# Fitting a nanobody to a Rhodococcus AMP-binding enzyme domain

How does a binder hold a surface where leucines lie beside acidic side chains and exposed backbone? Burying the leucines is favorable, but their polar neighbors need partners to replace the water they lose. That was the problem posed by this site, on an AMP-binding enzyme C-terminal domain-containing protein from Rhodococcus. Every structure and outcome here was computed, and none was measured in an assay.

The target: MVGRPEDALLYKGYTVDPQELEQLLLSRRGILDAVVVGRSVLGVGEMPVAFVVADAAESVTAEELIAFVAAAVPPYKKVREVVFVDELPLSPRGTVLRSALRDRLNEAHPEQSTEK

The starting nanobody: QVQLVESGGGLVQAGGSLRLSCAASGFIYYIRMAHWYRQAPGKEREWVAAISRGGTYIHYADSVKGRFTISRDNAKNTVYLQMNSLKPEDTAVYYCNVIGRPQKTPYDEYWGQGTQVTVSA

Predicted complex (target, then binder):
């Protein structure tokens, strides 16, 4: 496990490091910023979902990004969904508020939240 | 290698104005959040203002609210602090602080070297 332990995802019993997925996305042309958080899914754990700020000058689709990551990682690490946003939610200090993103996912897909 | 360059400081009379600039260069090409801090002699560093890339988060310390305006030009990768109605109490070294997106390091925070602002009575 690399990155911050509190951000780790548990997908089908595997530990998935969101920072690894984020770095892959950030290496791609057309991506300005990216964060990966987990959607709680009964019986699965935390499904990886990417929130992406795309360069308006580039034509980037969710399908392209999912395929891009899938080509570089084992199947259990795949990003399963991409949500495009204009800006990531930030704390006053400039850190990404991952809890706000997880809360957004729970509202769109009303699964049991695993609040910590 | 210089990453952040502050400019615009100087000596000004009370009631006057100054505009500080903070230009980011090199590998700092995407700024998520920028801040201005200041430190007066013998005092702890104090947060002054913050702005997010999209401008959805813009906040000020109470001591400068209504007098200072933070802004940014994303195409020039530059952050500004317009300081109006300056008071002697605003005398300090002003520092630019930026938080970039993660790159090859887990910590993408950068500081400028500071620019002196002196407000005479």
């Amino acid at each position: 496990m690399v990155g911050r332990p509190e951000d780790a995802l548990l997908y089908k019993g595997y530990t998935v490091d969101p920072q690894e997925l984020e770095q892959l996305l950030l290496s791609r042309r057309g991506i300005l910023d990216a964060v990966v958080v987990g959607r709680s899914v009964l019986g699965v754990g935390e499904m990886p979902v990417a929130f992406v700020v795309a360069d308006a000058a580039e034509s980037v689709t969710a399908e392209e990004l999912i395929a891009f990551v899938a080509a570089a990682v084992p199947p259990y690490k795949k990003v399963r969904e991409v949500v495009f946003v204009d800006e990531l939610p930030l704390s006053p200090r400039g850190t990404v508020l991952r809890s706000a993103l997880r809360d957004r996912l729970n509202e769109a897909h009303p699964e049991q939240s695993t609040e910590k | 290698q210089v990453q952040l360059v502050e400019s615009g400081g100087g000596l000004v009379q009370a009631g006057g104005s100054l505009r500080l600039s903070c230009a980011a260069s090199g590998f700092i090409y995407y700024i998520r959040m920028a801040h201005w801090y200041r430190q007066a002699p013998g005092k702890e560093r104090e947060w002054v203002a913050a702005i997010s890339r999209g401008g959805t988060y813009i906040h000020y310390a109470d001591s400068v609210k209504g007098r200072f305006t933070i802004s940014r030009d994303n195409a020039k990768n530059t952050v500004y602090l317009q300081m109006n109605s300056l008071k002697p109490e605003d005398t300090a070294v002003y520092y630019c602080n930026v938080i970039g997106r993660p790159q090859k390091t887990p910590y993408d925070e950068y500081w400028g070297q500071g620019t002196q602002v002196t407000v005479s009575a």

Residues are numbered sequentially along each chain, not by an antibody scheme. Each round mutated the binder's working design, the best so far, and was compared with it.

At the outset, the binder's CDR1 loop met target Leu32, Asp33 and the loop from Leu90 to Gly94. CDR2 faced target Glu87, and CDR3 reached the backbone around target Leu26 and Ile31.

## Arginine 101 to tryptophan

Modeling suggested that, upon mutating arginine 101 to tryptophan, the binder lost affinity, and we set the variant aside. The arginine had hydrogen-bonded to the backbone of target Leu26, Ile31 and Leu32. Tryptophan has only one side-chain donor and probably could not replace that network, though the variant could not be placed reliably.

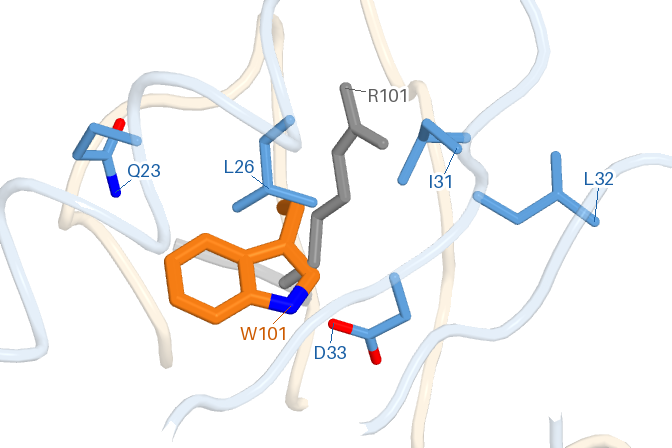
Arginine 101 to tryptophan, overlaid on the earlier pose near target Leu26, Ile31 and Leu32, with the old side chain gray, the new one orange and the target blue. Each close-up shows one of several predicted models, with close polar atoms joined by dashes; a bond that most other predictions lack is treated as absent in the text.

## Tyrosine 30 to valine, serine 52 to glycine, arginine 53 to lysine, glycine 54 to histidine

This form of the binder was predicted to grip the target less tightly and was dropped. Tyr30 had rested against target Leu32 and Asp33, while Ser52 and the Gly54 backbone had hydrogen-bonded to target Glu87. Removing a ring and a hydroxyl may have loosened both patches, but the new pose was uncertain.

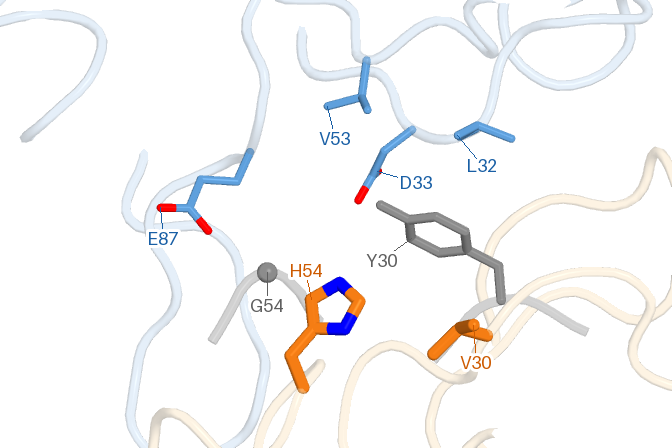
Tyrosine 30 to valine and glycine 54 to histidine, with target Leu32, Asp33 and Glu87.

## Tyrosine 30 to phenylalanine, serine 52 to asparagine, glycine 54 to serine, glycine 55 to aspartate

Together, these mutations made little difference to predicted binding and were not kept. Phe30 still met target Leu32, and Ser54 hydrogen-bonded to target Glu87, which Asn52 only grazed. Asp55 found no lasting partner. The pose shifted, bringing binder Pro106 and Tyr107 against target Gln23 and Leu26, so gains may have offset losses.

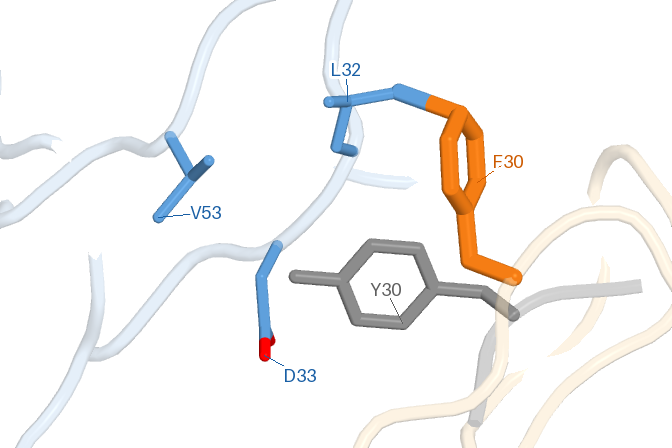
Tyrosine 30 to phenylalanine, with target Leu32, Asp33 and Val53.

## Tyrosine 30 to phenylalanine, arginine 32 to lysine, histidine 35 to tyrosine, serine 52 to glutamate

Modeling suggested a large loss of affinity with these four, which we discarded. Binder Arg32 had formed a salt bridge with target Asp33, and His35 had bonded to the target Pro92 backbone. Glutamate at 52 might have repelled target Glu87, but no dependable pose emerged to test that idea.

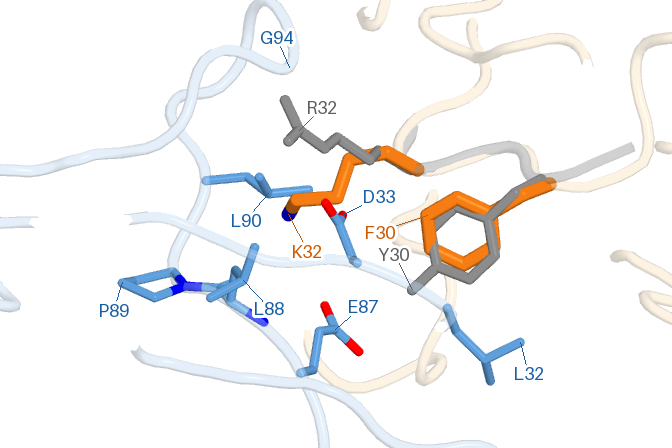
Arginine 32 to lysine and tyrosine 30 to phenylalanine, overlaid on the earlier pose near target Leu32, Asp33 and Leu90.

## Tyrosine 30 to isoleucine, arginine 32 to methionine, methionine 33 to tyrosine, arginine 101 to tyrosine

This variant was expected to grip far less tightly and was also left behind. Its position on the target was unresolved. Losing both arginines plausibly cost the salt bridge to target Asp33 and the backbone bonds around target Ile31, although the other mutations may have contributed.

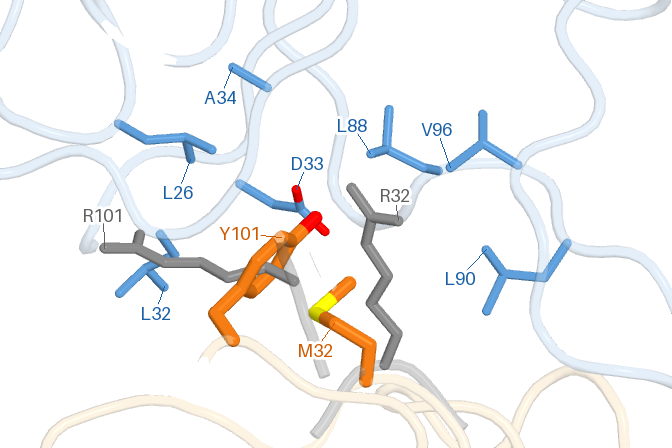
Arginine 101 to tyrosine and arginine 32 to methionine, overlaid on the earlier pose near target Leu26, Asp33 and Leu90.

## Arginine 32 to tyrosine, serine 52 to arginine

This pair made the binder bind far worse in the prediction, with no trustworthy pose, and we kept the starting design. Tyrosine could not supply a charge for target Asp33. Arginine at 52 might have suited target Glu87, but it evidently did not rescue the pair.

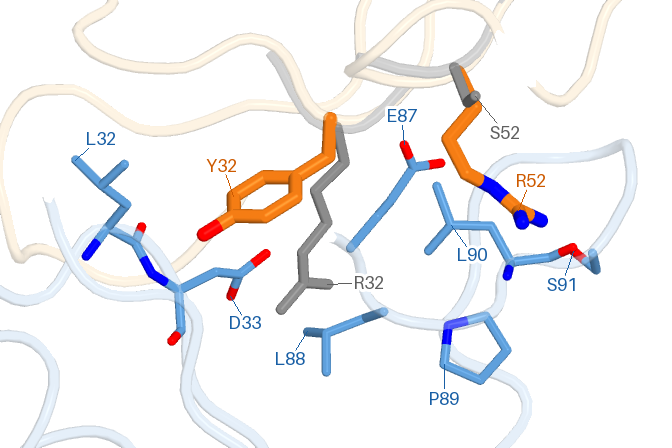
Arginine 32 to tyrosine and serine 52 to arginine, overlaid on the earlier pose near target Asp33 and Glu87.

## Glycine 54 to leucine

Upon mutating glycine 54 to leucine, the binder gained greatly in modeled affinity, and this became the working design. Leucine kept the backbone hydrogen bond to target Glu87 and lay against both Asp86 and Glu87. The backbone of binder Arg53 now bonded to Glu87 too. A side chain here probably added contact while steadying the loop.

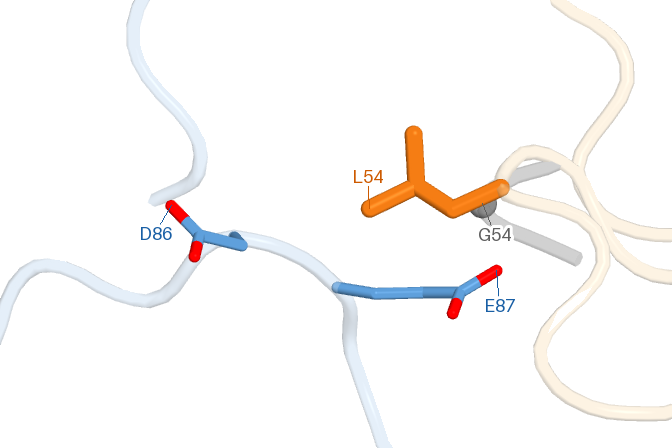
Glycine 54 to leucine, with target Asp86 and Glu87.

## Arginine 32 to lysine

The arginine 32 to lysine form was predicted to grip about as tightly and was not adopted. Lysine preserved the salt bridge to target Asp33 but lost contact with Leu90, while small contacts shifted elsewhere. The positive charge therefore seemed to matter more than the group carrying it.

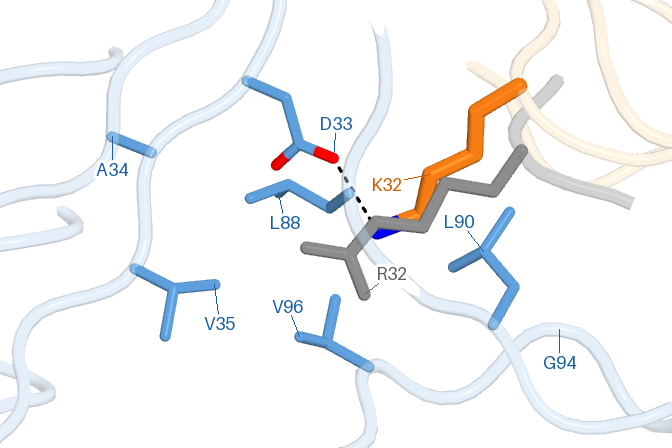
Arginine 32 to lysine, with target Asp33, Leu90 and Val96.

## Leucine 54 to asparagine

Leucine 54 to asparagine left computed binding about the same, so leucine stayed. Asparagine kept both contacts with target Glu87 and hydrogen-bonded to the Asp86 backbone, while binder Tyr107 gained contacts with target Leu26 and Leu32. Apparently, position 54 did not have to be hydrophobic.

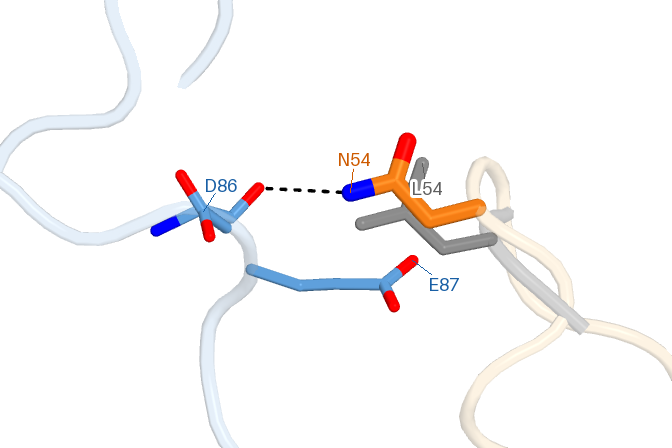
Leucine 54 to asparagine, with target Asp86 and Glu87.

## Arginine 32 to aspartate, isoleucine 99 to tyrosine

Modeling suggested that this pair cost much of the binder's affinity, and we rejected it. Aspartate put a negative charge where target Asp33 had had a positive partner. Tyrosine added bulk where Ile99 had touched target Gly94. Either could have interfered, and the pose was too uncertain to say.

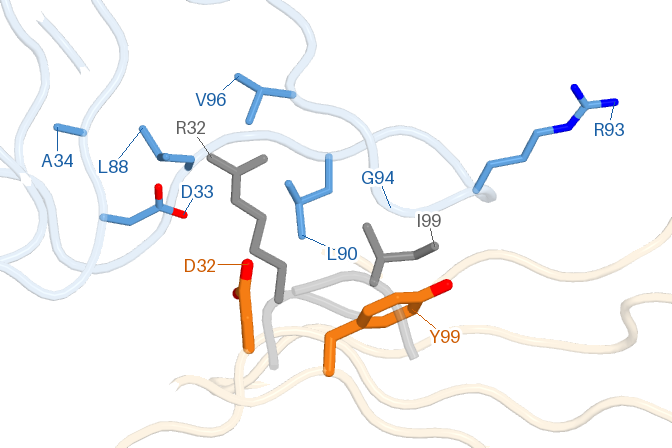
Arginine 32 to aspartate and isoleucine 99 to tyrosine, overlaid with target Asp33 and Gly94.

## Tyrosine 57 to glutamine, tyrosine 107 to phenylalanine

This form was predicted to grip more tightly and became the working design. Neither tyrosine had held a consistent contact in the preceding design. Gln57 hydrogen-bonded to target Glu87 and the backbone of Leu88 and Leu90, as an amide can by both donating and accepting. Phe107 settled against target Leu26 and Asp33, and binder Arg32 reached target Val96. The two mutations could not be credited separately.

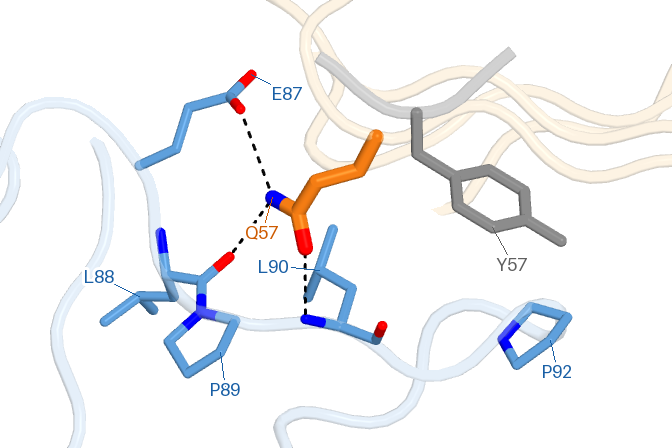
Tyrosine 57 to glutamine, with target Glu87, Leu88 and Leu90.

## Arginine 53 to asparagine, glutamine 103 to leucine, lysine 104 to glycine, threonine 105 to glycine

These four made the binder bind better in the model, and all were carried forward. Asn53 kept the backbone bond to target Glu87, while positions 103 to 105 at most brushed the target, before and after. The contacts did not explain the gain.

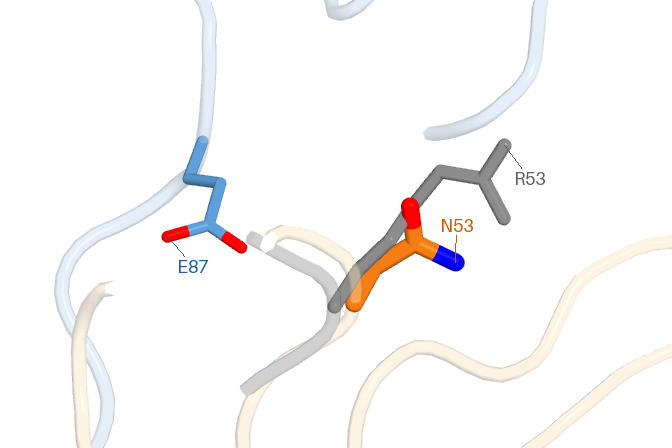
Arginine 53 to asparagine, with target Glu87.

## Methionine 33 to serine

Modeling suggested that, upon mutating methionine 33 to serine, the binder retained its affinity; we kept methionine. It had lain against target Leu90, Pro92 and Gly94. Serine scarcely reached that loop, and binder Gln57 lost its packing with Leu90, so those contacts were apparently dispensable.

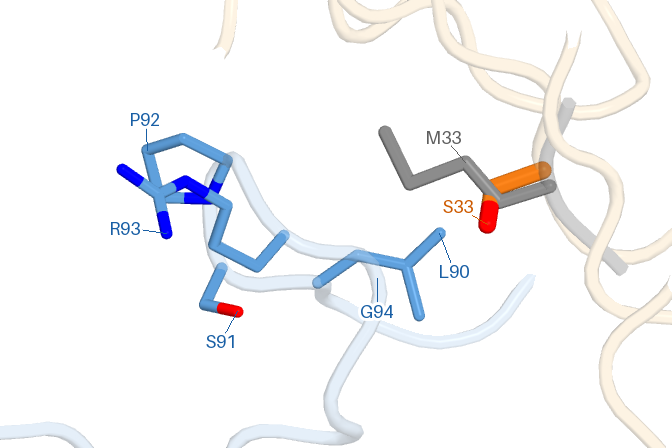
Methionine 33 to serine, with target Leu90, Pro92 and Gly94.

## Tyrosine 30 to leucine, phenylalanine 107 to glutamine

This variant was expected to grip far less tightly and was discarded. Leu30 met target Leu32 but no longer Asp33, and Gln107 lost the ring's contact with target Leu26. Binder Arg101 also lost its bond to the target Leu32 backbone. The two rings may have jointly supported this patch.

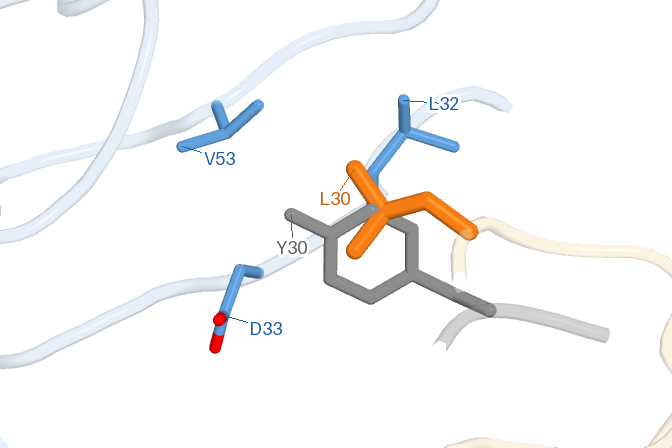
Tyrosine 30 to leucine, with target Leu32, Asp33 and Val53.

## Histidine 35 to tryptophan, leucine 54 to asparagine

This pair made predicted binding worse and was not kept. Trp35 bonded to the target Pro92 backbone and touched Gly94, but lacked histidine's bond to the Arg93 backbone. Asn54 only leaned on target Glu87, without hydrogen bonds. Asparagine alone had been tolerated earlier, which cast suspicion on the bulky tryptophan, though the background had since changed.

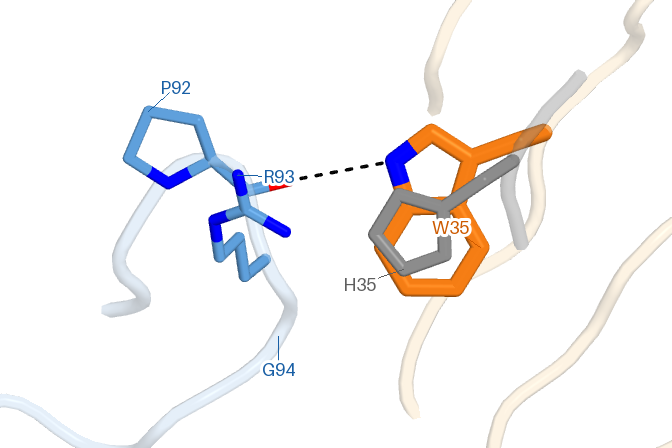
Histidine 35 to tryptophan, with target Pro92, Arg93 and Gly94.

## Tyrosine 30 to glycine

Upon mutating tyrosine 30 to glycine, the binder lost modeled affinity, so tyrosine stayed. Its contacts with target Leu32 and Asp33 vanished, and binder Met33 slipped off target Pro92. This single mutation suggested that covering that strand mattered.

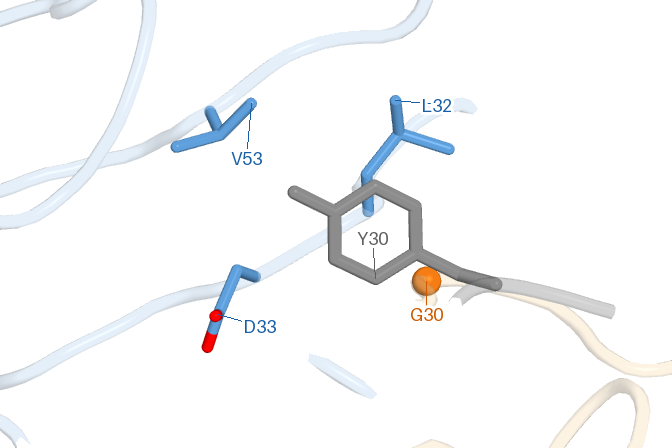
Tyrosine 30 to glycine, with target Leu32, Asp33 and Val53.

## Serine 52 to tyrosine

The serine 52 to tyrosine form was predicted to grip about as tightly and was not adopted. It traded a hydrogen bond to target Glu87 for contact with Leu90. Binder Asn53 lost its backbone bond to Glu87, while binder Tyr29 and Arg32 gained bonds to the target backbone. The exchanges seemed to balance.

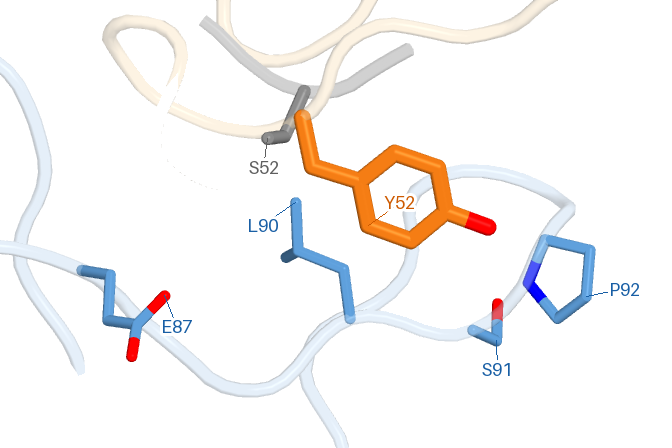
Serine 52 to tyrosine, with target Glu87 and Leu90.

## The design and its target

The best design overall: QVQLVESGGGLVQAGGSLRLSCAASGFIYYIRMAHWYRQAPGKEREWVAAISNLGTQIHYADSVKGRFTISRDNAKNTVYLQMNSLKPEDTAVYYCNVIGRPLGGPFDEYWGQGTQVTVSA

It carried Asn53, Leu54, Gln57, Leu103, Gly104, Gly105 and Phe107. It was predicted to bind far better than the start, with a confidently modeled interface.

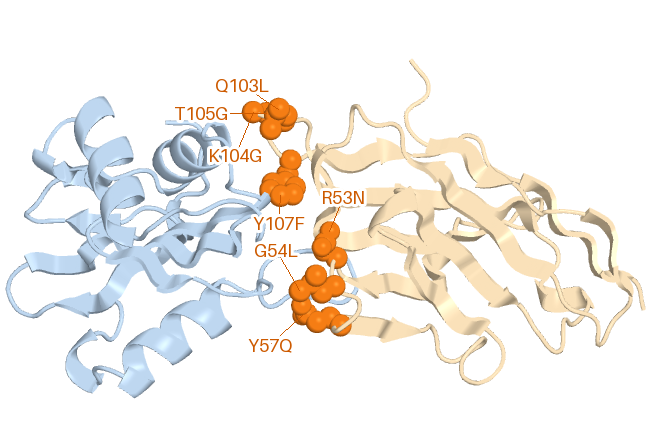
The final complex, with the target pale blue, the binder pale orange and side chains that differ from the start as orange spheres.

Around target Leu26, Leu32 and Asp33, the predictions favored a positive charge at binder position 32, arginine at 101 to bond with the backbone, and rings at 30 and 107, though the evidence for 107 came only from paired mutations.

Around target Asp86 and Glu87, they favored leucine at 54, with asparagine comparable on its own, and hydrogen bonds from the CDR2 backbone, Thr56 and Gln57. Histidine at 35 suited the backbone of target Pro92 and Arg93. Position 33 tolerated serine, and 52 tolerated tyrosine.

The predictions argued against replacing Arg101 with a ring or stripping the side chain from 30. Less certainly, since these came in combinations, they also disfavored a neutral or acidic residue at 32, larger rings at 35, and charges at 52.